# Side-chain swaps in a minibinder against a DinB-like protein

The target is a DinB-like domain-containing protein from Flavobacteriales.

Target sequence: MNKVQLEFQVLNNKLEKLLERLSKFSNEQLNQKVIDGKWSINENIYHLILAEKGTEKYIRTKTSYPDTLVSVNILSRIKSFILESFLKLGVSYKGPAIVTENFPENFDFKELKKDWINSRKSFLEYTQTLNDEILSKGIFRHAIIGRMDIYMTLHFFKFHFDHHKKIIHKLESKL

Starting binder sequence: ESEGERRLRRLFEARPADSFPDFLKVSDEVLREVASGEGSSSSAASILSPDGSFSREALYAALAERLKARRNR

Structure prediction before any mutation:
Amino acid sequence: MNKVQLEFQVLNNKLEKLLERLSKFSNEQLNQKVIDGKWSINENIYHLILAEKGTEKYIRTKTSYPDTLVSVNILSRIKSFILESFLKLGVSYKGPAIVTENFPENFDFKELKKDWINSRKSFLEYTQTLNDEILSKGIFRHAIIGRMDIYMTLHFFKFHFDHHKKIIHKLESKL
Amino acid sequence: ESEGERRLRRLFEARPADSFPDFLKVSDEVLREVASGEGSSSSAASILSPDGSFSREALYAALAERLKARRNR
């Protein structure tokens, strides 16, 4: 397995564990607004899927213009570490009210699960069409972090997932 | 959890509604100092090493200093 495939294996193992844990709840429980003004478990899942799909879409477009690719700089690496540290602290982010009124009213967990697994497969497959030089360029841009290569992007997936996993576990405890 | 992380967590917990906006502002301030190469605080000046790495300890200290200064206004 190459390095990108190994990173996806780590991400997929974390995903499988979460989805297995959540499968013991009913879809109605997973849609429940347990805490006023906070997303349901299914809404947290949907948010992560949208983020990952949007990342793939951006990378597909950006890598179509390889002459525009720039190197990732140290400032982006520092900003990624700061964001990761902030998300790990989690305690102080009480969050604004949910502002995503465009979310579907209800979700089907079986369809979310299928969508997420398919999204991960699609993104991995696309990365395998790219050579190592392209994968190491600033092929993605995060609004807070800046330009990112594939490894920074997958590391962001990892700590972003862990952040929402903590939120999901808190919601579980209140079902 | 390092001493720097603990200090930041306490500062964020003291004013939870301000934590994300403050994070964005102090992060931008610290990164501006790093990018200029001449930080106004000794903590920011020691963040980058000549080999292209960065010190987590110095970074946490610079963030905590900036956050505390904003909270004492």

All structures and changes in binding described here are computed predictions, unconfirmed by measurement.

## 1. Y60L

The predicted result of Y60L is an improvement. In binder helix 3, tyrosine lies against target F81 and S85 and hydrogen-bonds to the serine, whereas leucine keeps only the F81 contact. Among other shifts, binder E5 gains a salt bridge to target K88, while binder D28 loses its bridge to target K79. The hydrogen bond appears dispensable, and the smaller side chain may let the binder settle more favorably. This design becomes the template, the best so far, on which further swaps are made.

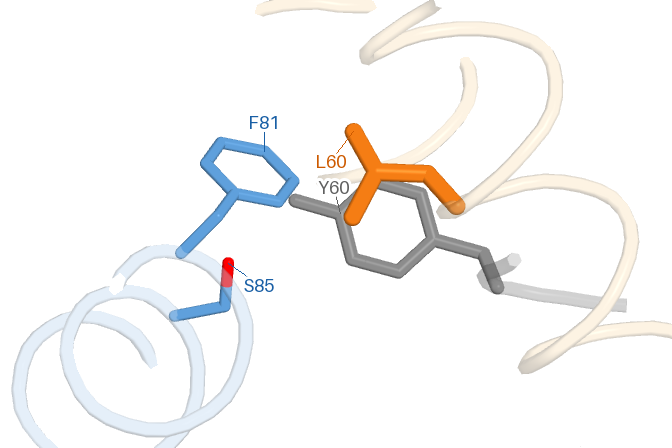
Y60L beside target F81 and S85, with the old side chain gray, the new one orange and target residues blue. Dashes in these pictures mark polar contacts in a single prediction; the text counts only contacts that most of the models share.

## 2. F12L/L60R

With F12L/L60R, predicted binding suffers. Position 12, in binder helix 1, still meets target L89 and V91, and position 60 still meets target F81, so the contacts do not explain the decline. Charged arginine may suit that nonpolar neighbor less well than leucine, but either swap could be responsible.

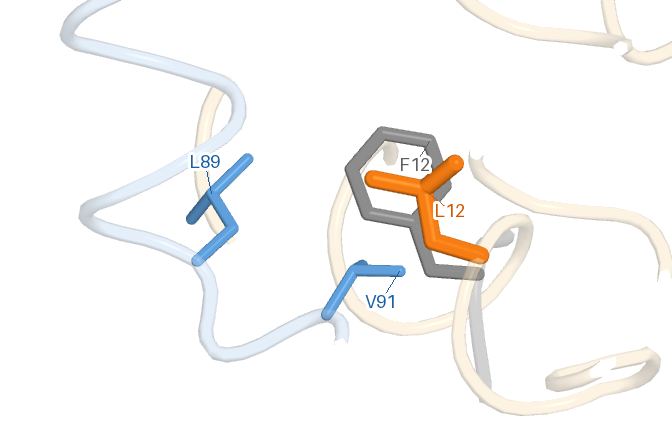
F12L beside target L89 and V91.

## 3. F20M

Under F20M, the modelled affinity moves downward. The phenylalanine in binder helix 2 rests against target F86, V91 and Y93, and methionine lets go of Y93. A flexible chain probably replaces a flat ring poorly among these aromatic neighbors. The template keeps F20.

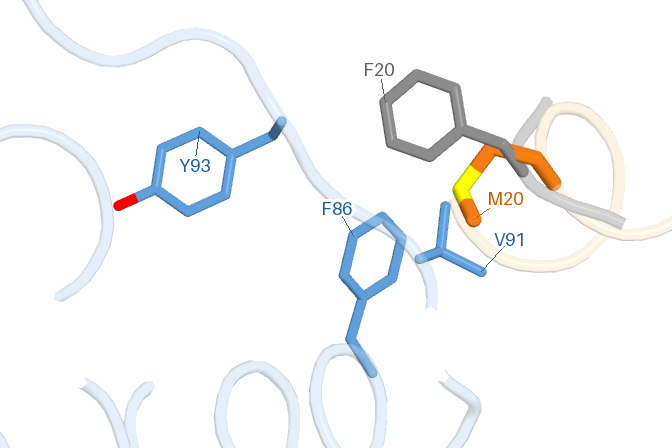
F20M beside target F86, V91 and Y93.

## 4. S53T/R56K

Should the binder carry S53T/R56K, its affinity is expected to rise. Loop position 53 only grazes target I74 as either serine or threonine, and lysine in helix 3 leans on target F81 as arginine does. Binder V34 loses touch with target L75. Both swaps are conservative, and the contacts reveal neither why the pair helps nor which swap matters. Both join Y60L in the template.

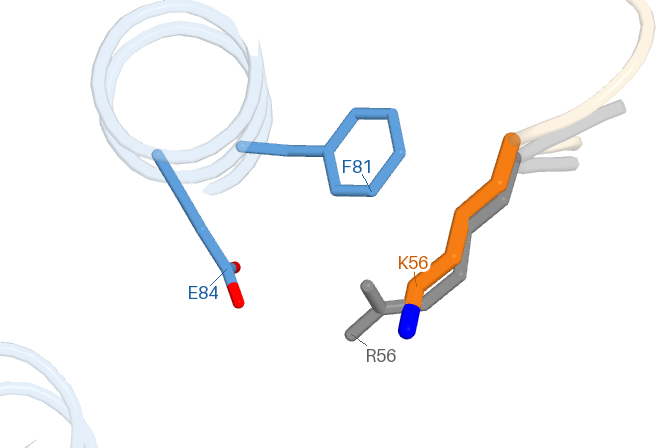
R56K beside target F81 and E84.

## 5. E5M/F20M

For E5M/F20M, the prediction is a major setback. No reliable bound arrangement emerges, so the new contacts are unknown. The pair removes the helix 1 carboxylate that pairs with target K88 and the ring that meets target F86 and Y93. F20M is already unfavorable in design 3, making it a likely contributor.

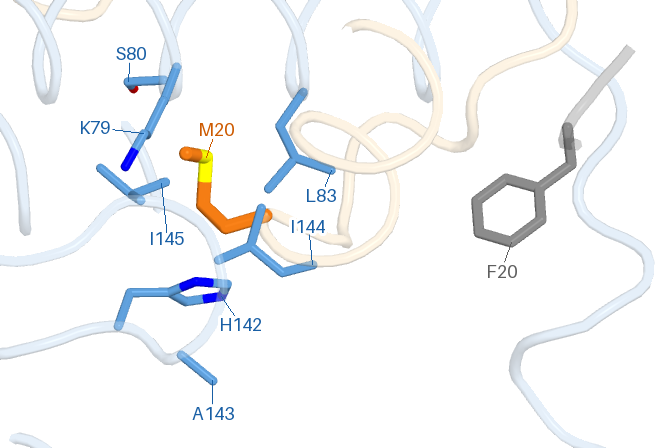
F20M, with the variant overlaid on the template's pose, near target K79, L83, H142 and I144.

## 6. E5D/F54R

In the case of E5D/F54R, computed binding suffers severely, and the binder cannot be placed with confidence. Aspartate retains the charge that attracts target K88 but has less reach. Arginine replaces a loop phenylalanine nestled among target I74, R77, I78 and F81. A positive charge plausibly fits badly in this largely nonpolar patch beside another arginine, although the effects of the swaps cannot be separated.

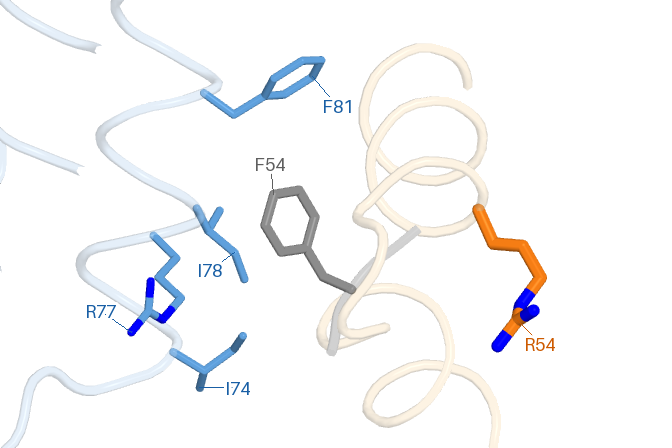
F54R, with the variant overlaid on the template's pose, near target I74, R77, I78 and F81.

## 7. G4P/L60Y

Under G4P/L60Y, predicted affinity drops steeply. Tyrosine restores the hydrogen bond to target S85, but binder E5, F12 and F54 part from target L89, G90 and I74, respectively. Position 4 has no lasting target contact either way, though proline could disturb helix 1. The reversal at position 60 undoes the favorable swap of design 1 and probably accounts for some of the loss.

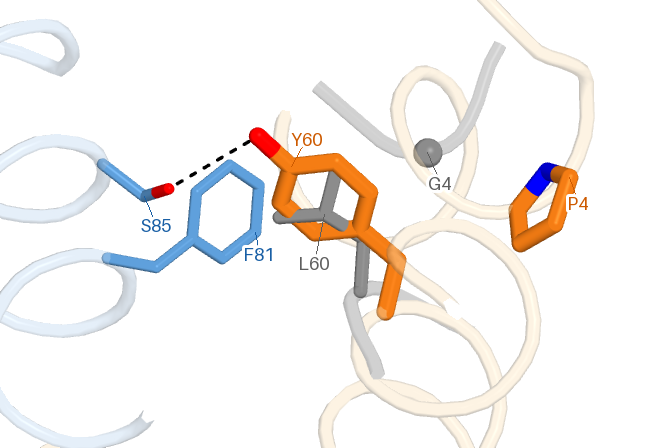
L60Y and G4P, with target F81 and S85.

## 8. E5L

Should the binder carry E5L, its affinity is predicted to hold about steady. Leucine gives up the salt bridge but lies against target K88 and L89, while binder F12 loses target G90. Nonpolar contact with the lysine's hydrocarbon stem may compensate for the missing charge pair. The template retains E5.

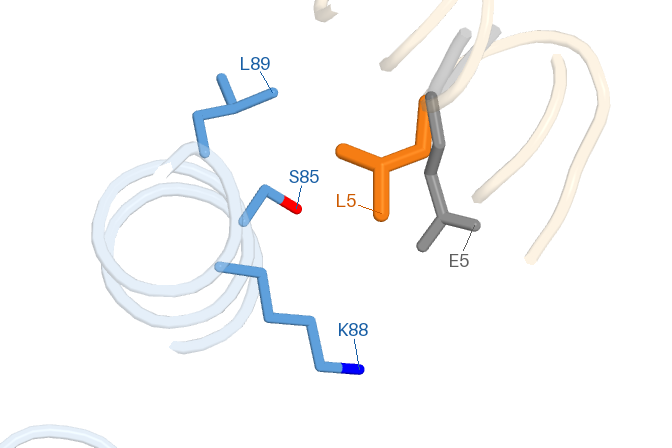
E5L beside target S85, K88 and L89.

## 9. F54L/L59K

The modelled result of F54L/L59K is a severe setback, with no trustworthy placement of the binder. In the template, F54 spans target I74, R77, I78 and F81, and L59 in helix 3 sits against target I78, F81 and I82. The pair removes an aromatic ring and brings a charge to the same hydrophobic patch. Burying lysine is probably costly, but neither swap is tested alone.

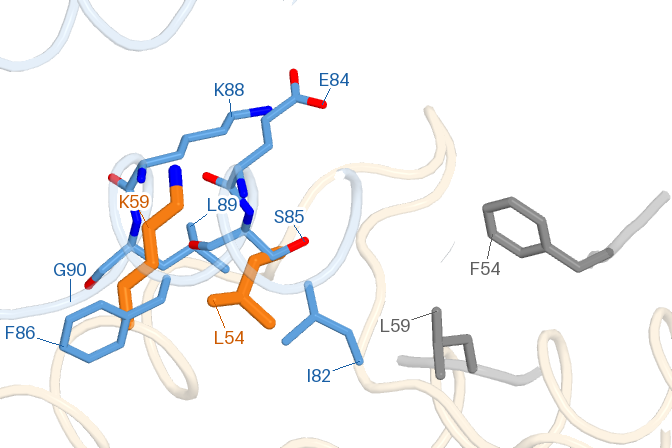
F54L and L59K, with the variant overlaid on the template's pose, near target I82, S85, F86 and L89.

## 10. G39A

With G39A, computed binding is about unchanged. Neither residue maintains contact with the target from this binder loop, which seems to accommodate a methyl group without benefit. The swap is not kept.

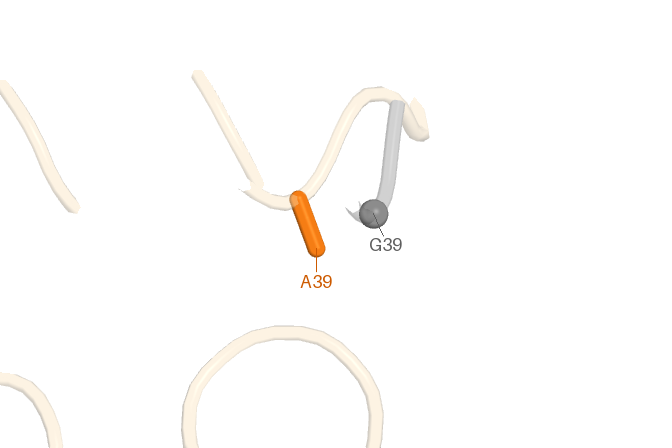
G39A, with no target residue near enough to draw.

## 11. F12L

Under F12L, the modelled affinity hardly moves. Phenylalanine touches target F86, L89 and G90, while leucine touches L89 and V91, so a smaller hydrophobic side chain appears sufficient. This points toward L60R as the liability in design 2, although that template differs. F12 stays.

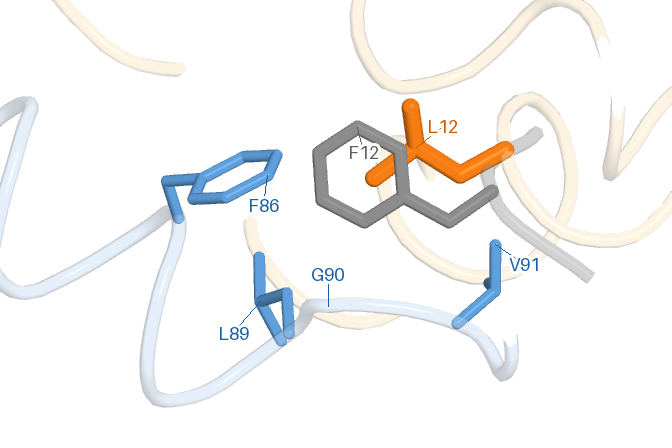
F12L beside target F86, L89, G90 and V91.

## 12. R71Q

Should the binder carry R71Q, its affinity is expected to fall. This position near the end of helix 3 has no persistent target contact before or after. Elsewhere, binder E5 and L8 lose target L89, binder F12 loses target F86, and binder F20 gains target V91. Removing the charge may act indirectly on how helix 1 sits, but no direct contact explains it.

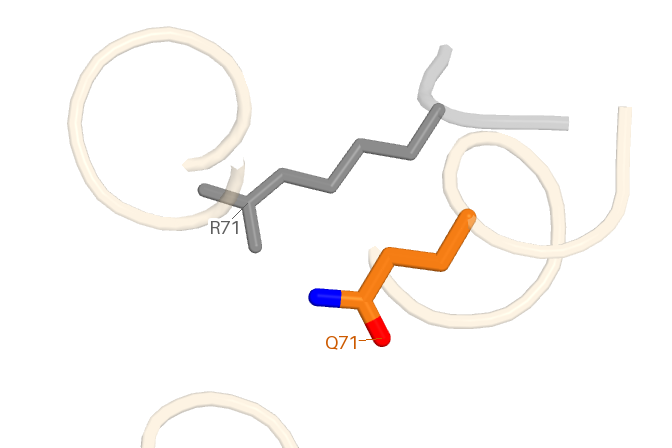
R71Q, with no target residue near enough to draw.

## 13. F20L/S27N

For F20L/S27N, the prediction is a large setback, and the bound arrangement becomes uncertain. In helix 2 of the template, F20 meets target F86 and Y93, and the small S27 lies against target I82. Leucine lacks the ring, and asparagine brings a larger polar group to a nonpolar neighbor. Either or both could spoil the fit.

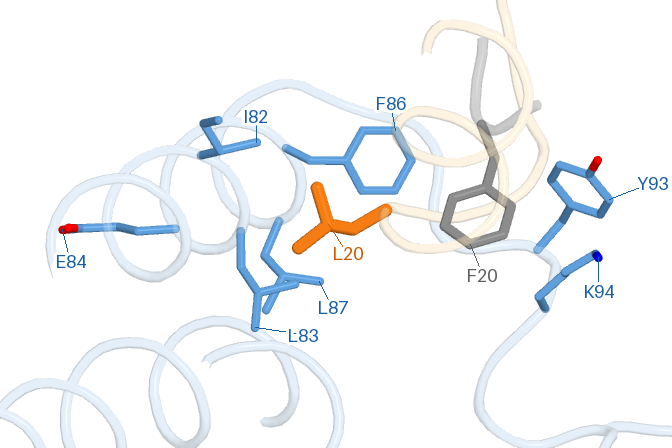
F20L, with the variant overlaid on the template's pose, near target I82, F86, L87 and Y93.

## 14. E5M

With E5M, predicted binding is essentially unaffected. Methionine trades the salt bridge for packing against target S85, K88 and L89. Binder R9 gains a hydrogen bond to the backbone of target K88, and binder F12 loses target G90. This tolerance suggests that the loss in design 5 stems from F20M or from the combination. The template is unchanged.

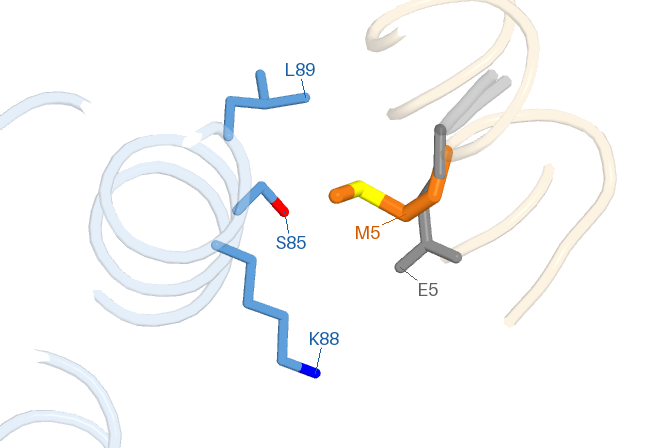
E5M beside target S85, K88 and L89.

## 15. F20Y/F54I

Under F20Y/F54I, computed affinity moves sharply downward. Tyrosine keeps target F86 and Y93, while isoleucine keeps target I74, R77 and I78 but no longer reaches F81. Helix 1 contacts also shift: binder E5 loses target L89, and binder F12 exchanges target F86 and G90 for V91. The missing ring contact with F81 is a plausible cause, though this pair alone cannot establish it.

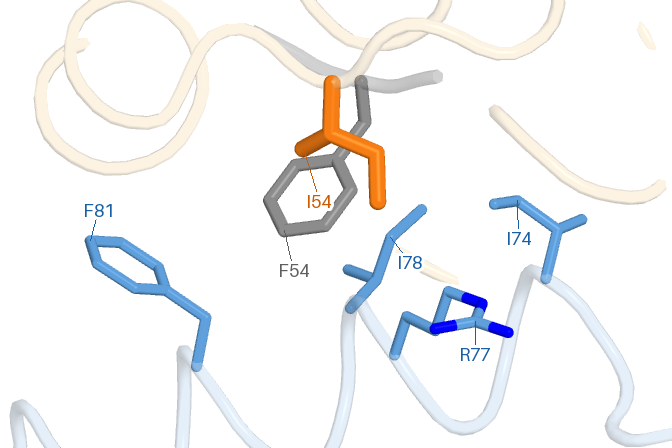
F54I beside target I74, R77, I78 and F81.

## 16. F20Y

Should the binder carry only F20Y, its affinity is expected to stay about level. Tyrosine preserves the contacts with target F86 and Y93, and binder V34 regains target L75. Position 20 seems to accept either ring, which implicates F54I in the previous loss. The template keeps phenylalanine.

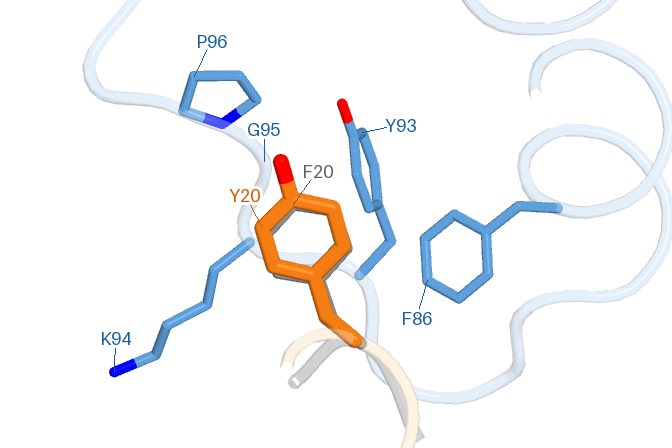
F20Y beside target F86, Y93, K94, G95 and P96.

## 17. R9N

The computed result of R9N is a major setback. Arginine in helix 1 only brushes target K88 and L89, whereas asparagine rests against L89. Binder E5 and L8 both lose that leucine, and binder F12 moves from target G90 to V91. Asparagine is a poorer helix former and may unsettle helix 1, since the slight direct contacts of arginine hardly explain so large a loss.

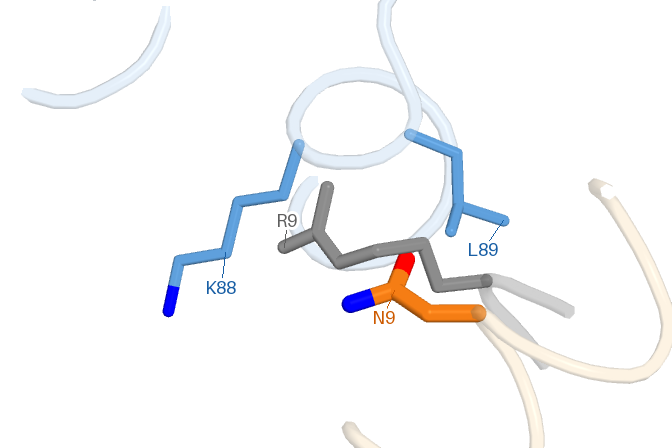
R9N beside target K88 and L89.

## 18. K56N/L59I

In the case of K56N/L59I, modelled binding suffers. Position 56 still meets target F81, and position 59 still meets target I78, F81 and I82. Other contacts rearrange, with binder L63 replacing L31 against target I82 and binder E5 losing target L89. Asparagine and branched isoleucine may both suit helix 3 less well, but the contacts single out neither swap.

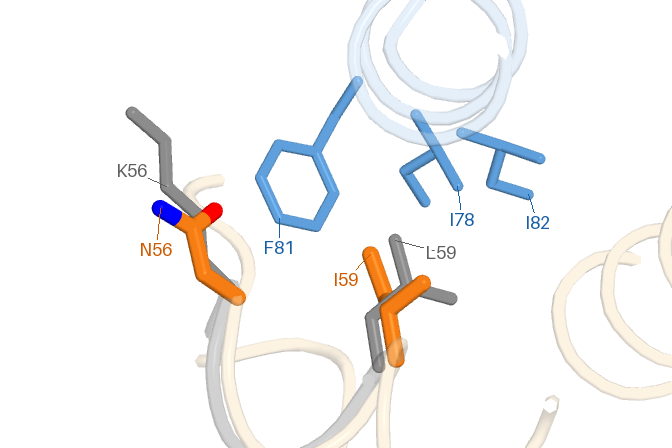
L59I and K56N beside target I78, F81 and I82.

## The best design and what the target wants

Design 4, carrying S53T/R56K/Y60L, is the best overall. It is predicted to bind far better than the starting binder, with a confidently modelled interface.

Final binder sequence: ESEGERRLRRLFEARPADSFPDFLKVSDEVLREVASGEGSSSSAASILSPDGTFSKEALLAALAERLKARRNR

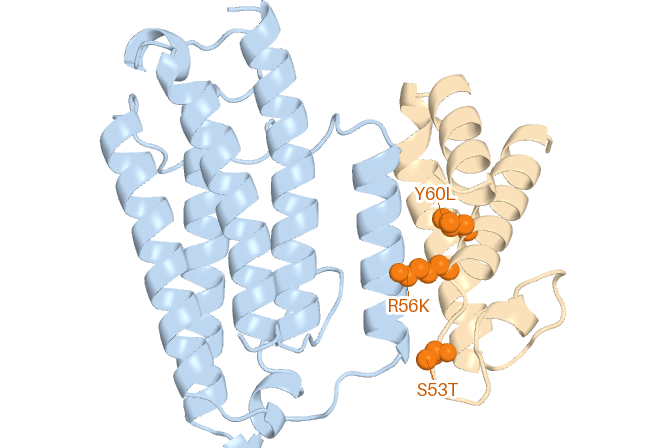
The final complex, with the target pale blue, the binder pale orange and the side chains that differ from the start as orange spheres.

The predictions favor a largely hydrophobic face laid along the target from I74 to Y93. Two binder rings appear central: phenylalanine or tyrosine at position 20, against target F86 and Y93, and phenylalanine at position 54, against target I74, R77, I78 and F81. Binder F23, L31 and L59 cover the nonpolar surface between them. Beside target F81, leucine is favored over tyrosine at binder position 60, and T53 with K56 is favored as a pair.

Around target K88 and L89 the predictions are more permissive. Binder position 5 accepts glutamate, leucine or methionine, and position 12 accepts phenylalanine or leucine. They disfavor designs that remove either central ring or place a positive charge at position 54, 59 or 60, although most of that evidence comes from paired swaps. They also favor keeping binder R9 and R71, so a residue with little or no target contact is not necessarily free to change.